Side-chain preferences of a minibinder against a histidine triad domain protein from Lautropia

An arginine on a loop stood out in an otherwise helical site on the target, a histidine triad domain protein from Lautropia. The helices beside it presented a mixture of charged side chains, small alanines and a few larger hydrophobic groups. The structures described here were computed rather than measured, and every effect on binding is a prediction drawn from them.

The target sequence, which may be one domain of the protein, was: MTDTRPLEAPDCPLCHPAGEDVLWQDERLRVIHVGTEAGQPAYFRVIWQQHLPEMTDLSDADRLYLWRVLSVLEDGVRLHFRPAKVNLASFGNQVPHLHWHIIGRWPSDPQFPGSVWSPVLRPADSEEHRAVAERVSAALPAFRSWLAGALSA

The starting design, a minibinder of 84 residues, was: SDKELAKEVDEILEESDKVLVKTVKKKKLTKEQRERIEKLIKRLEELLKEYEESKIKSPEKEASLSNMKTYIKLFKKILERSKQ

The predicted pose of the binder on its target:
């Protein structure tokens, strides 16, 4: 890679993170829990450490590694939180630093069946969705331990 | 049998979800709700022990064990809160 792009960008929030809940990381990437009161309790990101804009900027080996991490994370979300669906997405229009969103989705969540960036259709605090949020929050410590083991193997 | 055990675990997790919806934010529980949670905790503890001791090896088992522990913890908190 003959690369004239900087390894970091001074104003990139993913190069200079603050307050992230990091579940696991190594020298290539980190996995964080994004979860908020906005009704998406099983919302995670996989963030490449180096400031690269696109997945195809990675070597073949690194691209396969990224996909393995995404696959492990999706399996874990399915098994540990039992959502109706998992969404995987990579954008970067505002932050052109390679990252993926991994989001467990329930019909009770505020935007289902739309993406989490679509209009809100129902409250985050319905009886059904509060139970989802509470269960996911309570399961998160065990999920963190499981994830670290799964990614270190 | 192991297949029957895994089915019972799936069923108790589903029942636990339904009970959680009705109780997670309640300040006070009815007598019926309290008794149902107490029975669920006992059954979850029995299945947890049996499933841990089984020779089943799967990612599903590991996640189900974690989920049963989570429900036990949540339901015990709900009972304690309701005494106040």
């Amino acid at each position: 890679m003959t690369d004239t792009r900087p390894l970091e960008a001074p104003d990139c929030p993913l190069c200079h993170p603050a307050g992230e809940d990091v579940l696991w990381q190594d020298e290539r990437l980190r996995v964080i829990h994004v979860g908020t009161e906005a009704g998406q309790p099983a919302y995670f990101r996989v963030i490449w450490q180096q400031h690269l804009p696109e997945m195809t900027d990675l070597s073949d080996a690194d691209r396969l590694y990224l996909w393995r991490v995404l696959s492990v994370l999706e399996d874990g979300v399915r098994l540990h939180f039992r959502p109706a669906k998992v969404n995987l997405a990579s954008f970067g229009n505002q932050v052109p630093h390679l990252h993926w969103h991994i989001i467990g989705r329930w019909p009770s969540d505020p935007q289902f069946p739309g993406s989490v960036w679509s209009p809100v259709l129902r409250p985050a605090d319905s009886e059904e969705h509060r139970a989802v949020a509470e269960r996911v929050s309570a399961a998160l410590p065990a999920f963190r331990s499981w994830l670290a083991g799964a990614l270190s193997a | 049998s192991d297949k029957e055990l895994a089915k019972e675990v799936d069923e108790i997790l589903e029942e636990s979800d339904k009970v959680l919806v009705k109780t997670v934010k309640k300040k006070k529980l009815t007598k019926e709700q309290r008794e149902r949670i107490e029975k669920l905790i006992k059954r979850l503890e029995e299945l947890l022990k049996e499933y841990e001791e089984s020779k089943i090896k799967s990612p599903e088992k590991e996640a189900s064990l974690s989920n049963m522990k989570t429900y036990i913890k949540l339901f015990k908190k709900i009972l304690e809160r309701s005494k106040q």

On helix 1 of the binder, D17 formed salt bridges with the target's R82, the loop arginine, and R135. Binder residues L20 and V21, with V24 and K25 in the following loop, lay along the target helix from E127 to E134. Helix 3 of the binder covered the target's L79, H80 and W146 and the stretch from E134 to A139. A script chose the mutations, and each candidate was built on, and compared with, the best design so far, termed the incumbent.

The first candidate carried S66M in helix 3, where the serine only grazed the target's H80 and A142. Predicted binding strength was lower than for the incumbent. The complex could not be modelled with confidence, so the methionine's contacts were unknown; the longer side chain may have needed more room than the position offered.

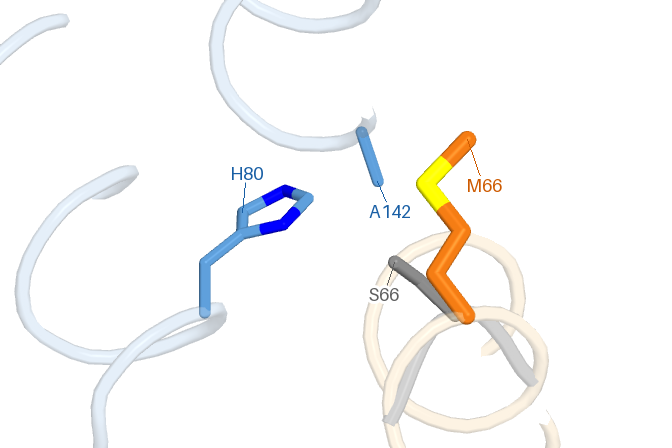
S66M beside target residues H80 and A142, with the old side chain in gray, the new one in orange and the target's residues in blue. Only one of the repeated predictions is pictured each time, with dashes for its possible hydrogen bonds; the description keeps to bonds found in a majority of the models.

A63Q replaced a helix 3 alanine that rested against the target's L79 and H80. With this mutation, the binder was predicted to bind far worse. No reliable pose emerged. A methyl group lets a helix approach its partner closely, and the larger, polar glutamine probably prevented that approach.

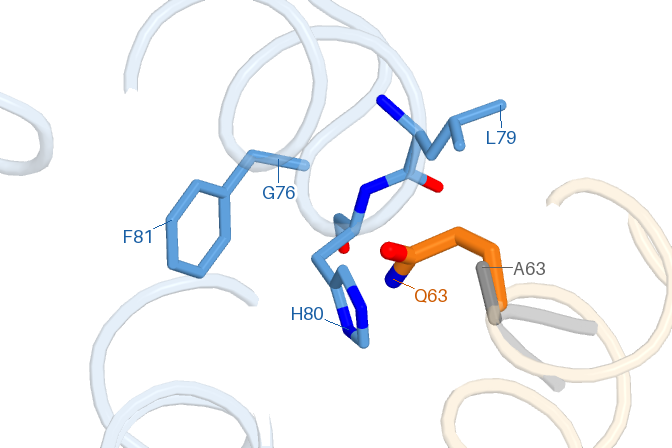
A63Q laid onto the earlier design's pose, with target residues G76, L79, H80 and F81.

In the loop after helix 1, V24F changed a valine that touched the target's A131 and E134. The mutation seemed to hurt computed binding. The phenylalanine kept both contacts and also reached the target's R130, but binder D17 lost its salt bridge to target R82, and binder T70 lost contact with target A139. Accommodating the ring may have shifted the binder at the expense of more useful interactions.

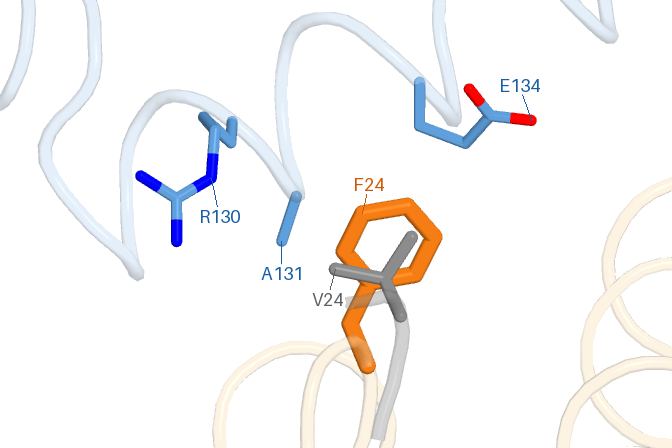
V24F with target residues R130, A131 and E134.

T70Y altered the helix 3 threonine that sat on the target's A138 and A139. Binding strength for this variant was predicted to fall far below the incumbent's, and its placement was uncertain. Adjacent alanines leave a partner close to the target's backbone, where a tyrosine ring was probably too large to fit.

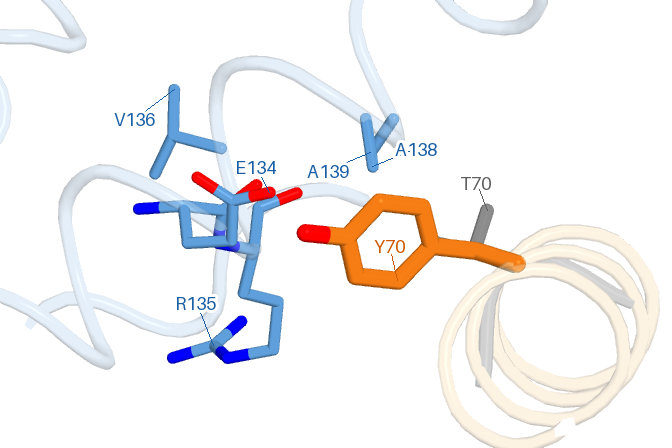
T70Y laid onto the earlier design's pose, with target residues including R135, A138 and A139.

The next candidate combined K25W in the loop with E62F and L74G in helix 3. On the target, the lysine had touched R130, the glutamate W146, and the leucine E134, R135 and A138. The binder ended up with far worse predicted binding and no dependable pose. Glycine removes the leucine's packing surface and tends to destabilize helices, which made it a plausible cause, although its effect could not be separated from those of the new aromatic residues.

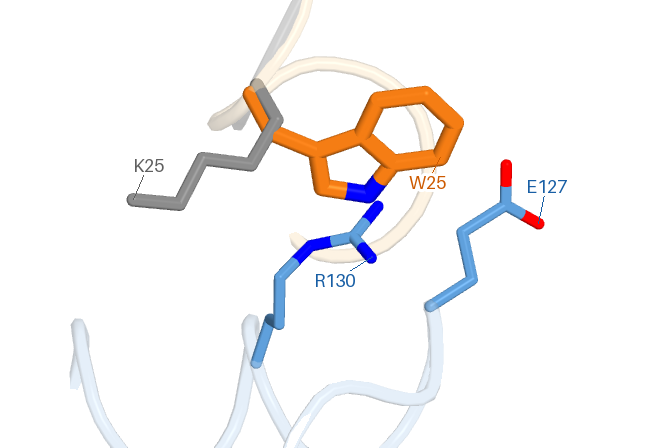
K25W laid onto the earlier design's pose, with target residues E127 and R130.

V21R placed an arginine in helix 1, where valine had nestled against the target's E127, E128 and A131. The change appeared to hurt predicted binding severely, and no trustworthy arrangement of the chains was found. Although the nearby glutamates offered complementary charge, the position probably suited a compact group lying against their aliphatic portions better than a long, charged one.

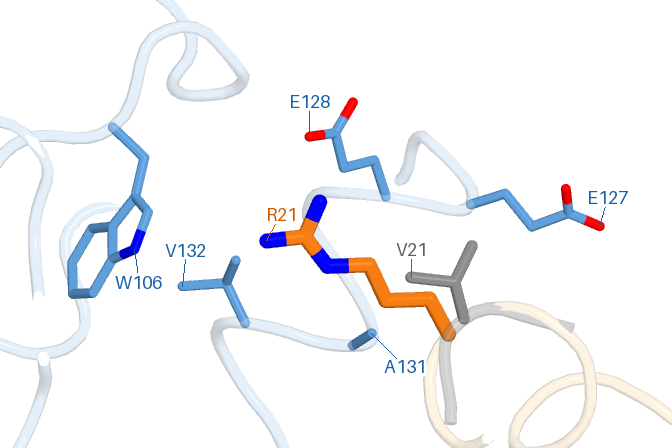
V21R laid onto the earlier design's pose, with target residues including W106, E127, E128 and A131.

Y71K replaced a helix 3 tyrosine that hydrogen-bonded to the target's R82 and R135 and also lay against the latter. Computed binding strength was far lower than for the incumbent. The variant had no well-defined pose, but the likely costs were the loss of the tyrosine's interactions and the arrival of a positive charge beside two arginines.

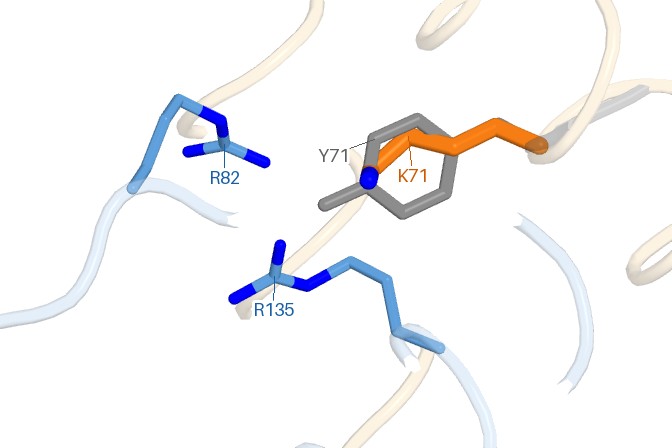
Y71K laid onto the earlier design's pose, with target residues R82 and R135.

One turn further along helix 3, L74P changed the leucine that covered the target's E134, R135 and A138. Here the binder was expected to bind far worse, and it could not be placed reliably. Proline lacks the backbone amide hydrogen that a helix uses, so it probably distorted helix 3 as well as removing the leucine's packing.

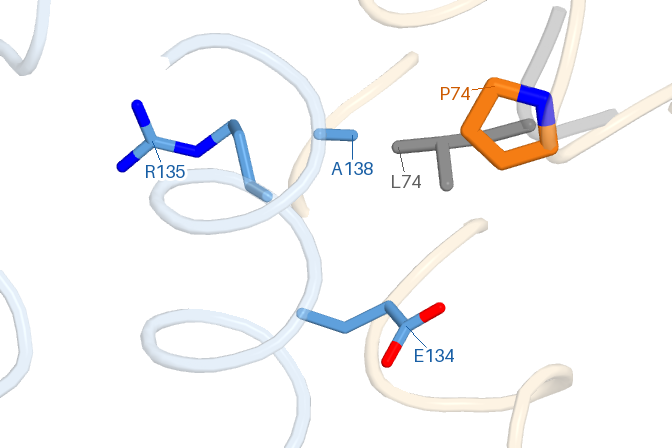
L74P laid onto the earlier design's pose, with target residues E134, R135 and A138.

P59Y exchanged a proline early in helix 3 that made only marginal contact with the target's L79. The mutation seemed to hurt modelled binding. The tyrosine reached the target's W146 and A150, while binder L13 gained contact with target R82 and binder L20 with target R135. These additions did not explain the outcome, and showed that a more extensive interface need not be predicted to bind better.

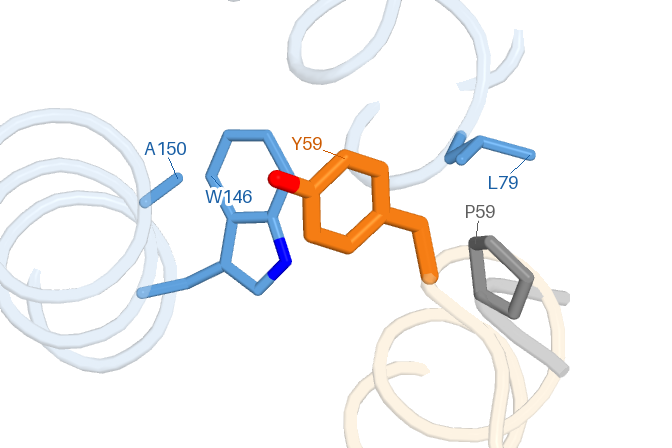
P59Y with target residues L79, W146 and A150.

Y71F removed only the hydroxyl from the binder tyrosine that hydrogen-bonded to the target's R82 and R135. Predicted binding strength dropped far below that of the incumbent, and no convincing pose was obtained. Since the ring alone did not suffice, the hydroxyl's hydrogen bonding was probably central to this position, a reading that also fitted the lysine variant.

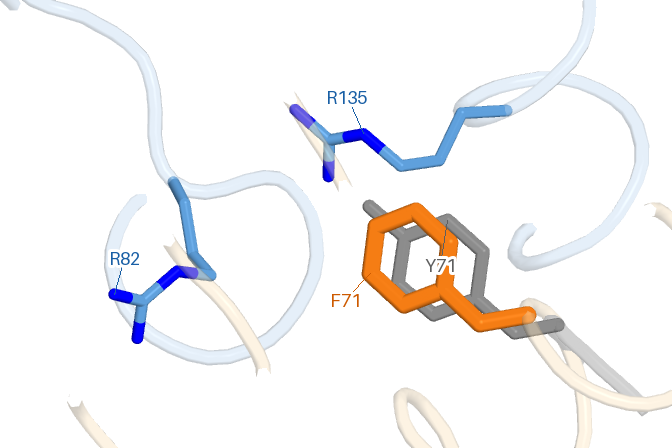
Y71F with target residues R82 and R135.

Another candidate joined K25Q in the loop to A63N and N67Q in helix 3. On the target, the lysine had contacted R130, the alanine had rested on L79 and H80, and the asparagine had brushed L79, H80 and R82. The binder came out far worse in predicted binding, with its position unresolved. Enlarging binder A63 may have been enough, as with A63Q, but the mutations were not tested apart. The starting design remained the incumbent.

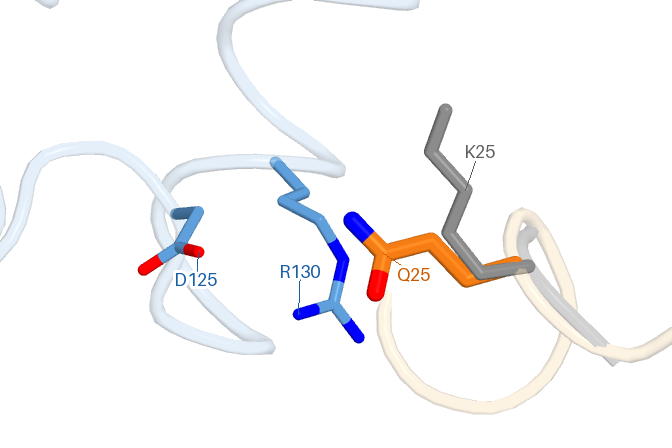
K25Q laid onto the earlier design's pose, with target residues D125 and R130.

K73M changed a helix 3 lysine that had no persistent contact with the target. It appeared to help predicted binding and was carried forward. The methionine settled against the target's A138, and binder L13 gained contact with target R82. A flexible, nonpolar side chain probably extended the hydrophobic cover over the alanine without crowding its neighbours.

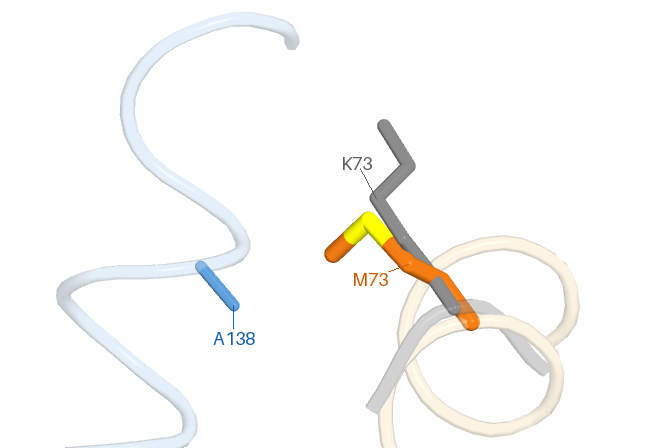
K73M with target residue A138.

On this new incumbent, L13F replaced the helix 1 leucine that now touched the target's R82. Binding strength was computed to be higher, and the mutation was retained. The phenylalanine lay against the same arginine, whose flat guanidinium group may have favored an aromatic partner. Binder L20 moved from target A131 to R135, and binder Y71 lost its hydrogen bond to target R135 while keeping the one to R82, suggesting that the lost bond was dispensable.

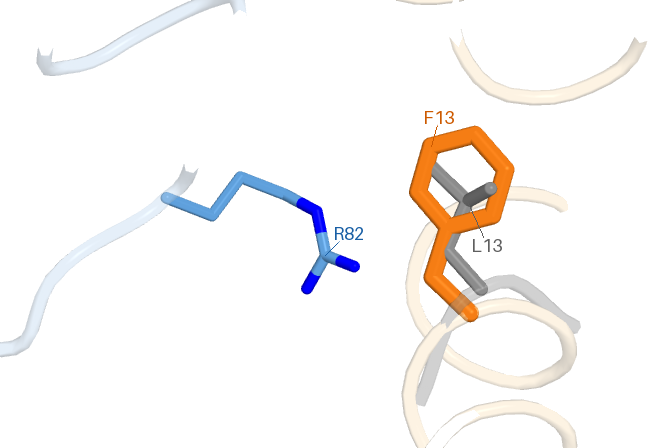
L13F with target residue R82.

N67E, Y71D and M73R were then made together in helix 3. In the incumbent, the asparagine hydrogen-bonded to the backbone of target L79, the tyrosine bonded to target R82 and leaned on R135, and the methionine covered target A138. The resulting binder was predicted to bind far worse and had no credible pose. Acidic groups near the target's arginines apparently could not compensate for the side chains removed. The result agreed with the earlier sensitivity of binder Y71, although no single mutation could be blamed.

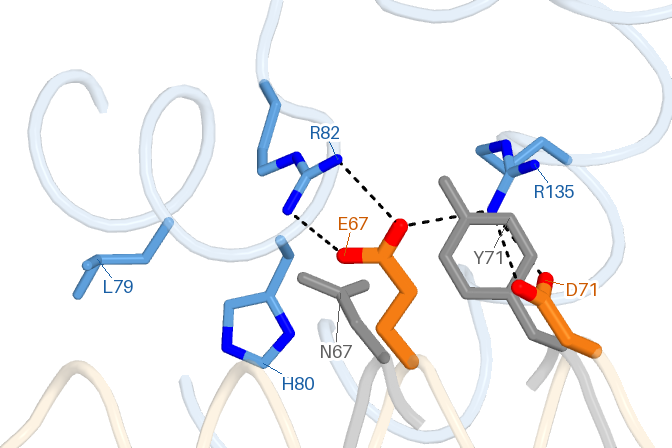
N67E and Y71D with target residues L79, H80, R82 and R135.

The following candidate combined the loop mutations K25D and K55G with T70V in helix 3. Binder K25 had formed a salt bridge with target E134 but also lay against the like-charged target R130. Binder K55 had no stable target contact, and T70 sat on target A138 and A139. Together the mutations seemed to help predicted binding, and all three passed into the incumbent. The aspartate formed a salt bridge with target R130, the valine kept both alanine contacts, and the glycine made no lasting contact. Binder K26 gained a salt bridge with target E127, and binder L20 returned from target R135 to A131. Relief of charge repulsion and a more hydrophobic fit over the alanines were both plausible contributions, but neither was isolated.

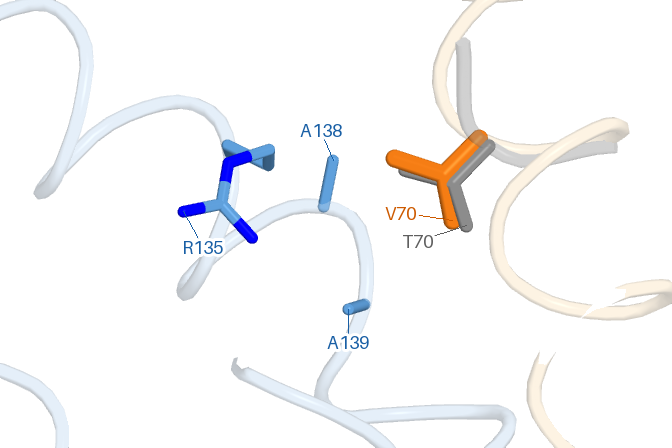
T70V with target residues R135, A138 and A139.

E60K reversed the charge of a helix 3 glutamate that scarcely reached the target's L79. Predicted binding strength was about level with that of the incumbent, which was kept. The lysine rested on target L79, and binder V24 gained contact with target R130. The position was probably peripheral enough to tolerate either charge.

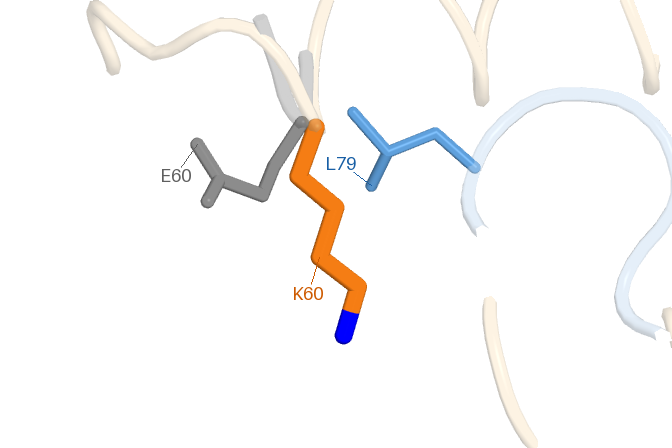
E60K with target residue L79.

V70E substituted glutamate for the helix 3 valine lying on the target's A138 and A139. The binder ended up far worse in computed binding, and the mutation was discarded. The glutamate still touched both alanines, and binder D25 gained packing against target R130, but binder L74 lost contact with target R135. The likely penalty was partial burial of a carboxylate against methyl groups, which offer nothing to replace its surrounding water.

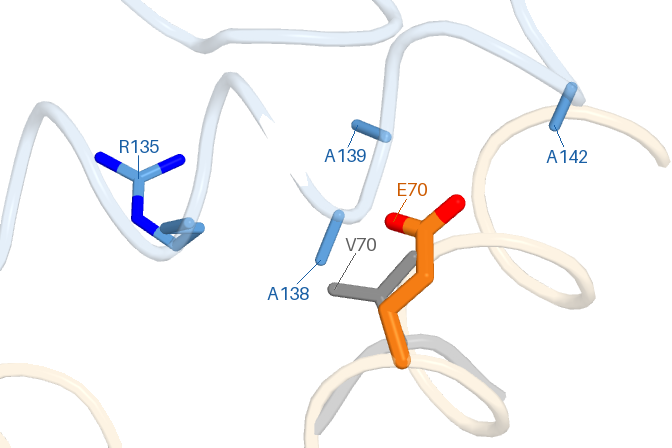
V70E with target residues R135, A138, A139 and A142.

The best design overall carried L13F, K25D, K55G, T70V and K73M. It was predicted to bind far better than the starting design, and its interface was modelled with confidence.

Its sequence was: SDKELAKEVDEIFEESDKVLVKTVDKKKLTKEQRERIEKLIKRLEELLKEYEESGIKSPEKEASLSNMKVYIMLFKKILERSKQ

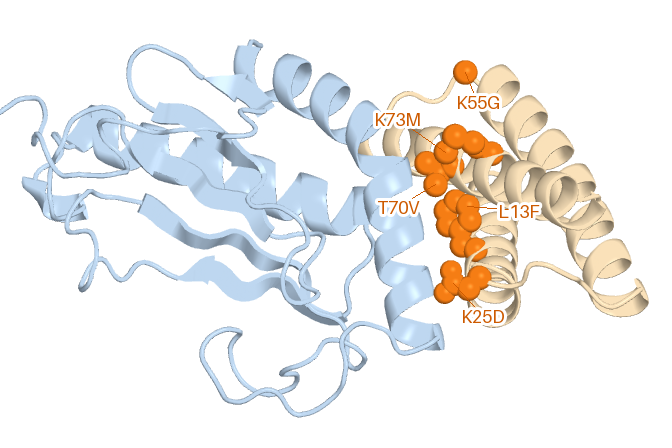
The whole final complex, with the target in pale blue, the binder in pale orange and the side chains that differ from the start as orange spheres.

Taken together, the predictions favored a binder that surrounded the target's R82 and R135 with an aspartate at position 17 for salt bridges, a phenylalanine at 13 for packing and a tyrosine at 71 with its hydroxyl intact. Over the target's A138 and A139 they favored nonpolar cover, supplied by a compact valine at binder position 70, with methionine at 73 and leucine at 74 alongside. Near the target's L79 and H80, the preferred design kept a small alanine at 63 and an asparagine at 67 that bonded to the target's backbone. Along the target's E127 to E134, it kept aliphatic side chains at binder positions 20, 21 and 24, and paired binder D25 and K26 with target R130 and E127, respectively, although the benefits of D25 and V70 were seen only in combination.

The predictions disfavored added bulk at binder positions 21, 24, 63, 66 and 70, a buried charge at 70, proline at 74, tyrosine in place of proline at 59, and every replacement tried for Y71. They favored side chains matched in size and polarity to the surface opposite them, and additional contacts alone were no assurance of stronger predicted binding.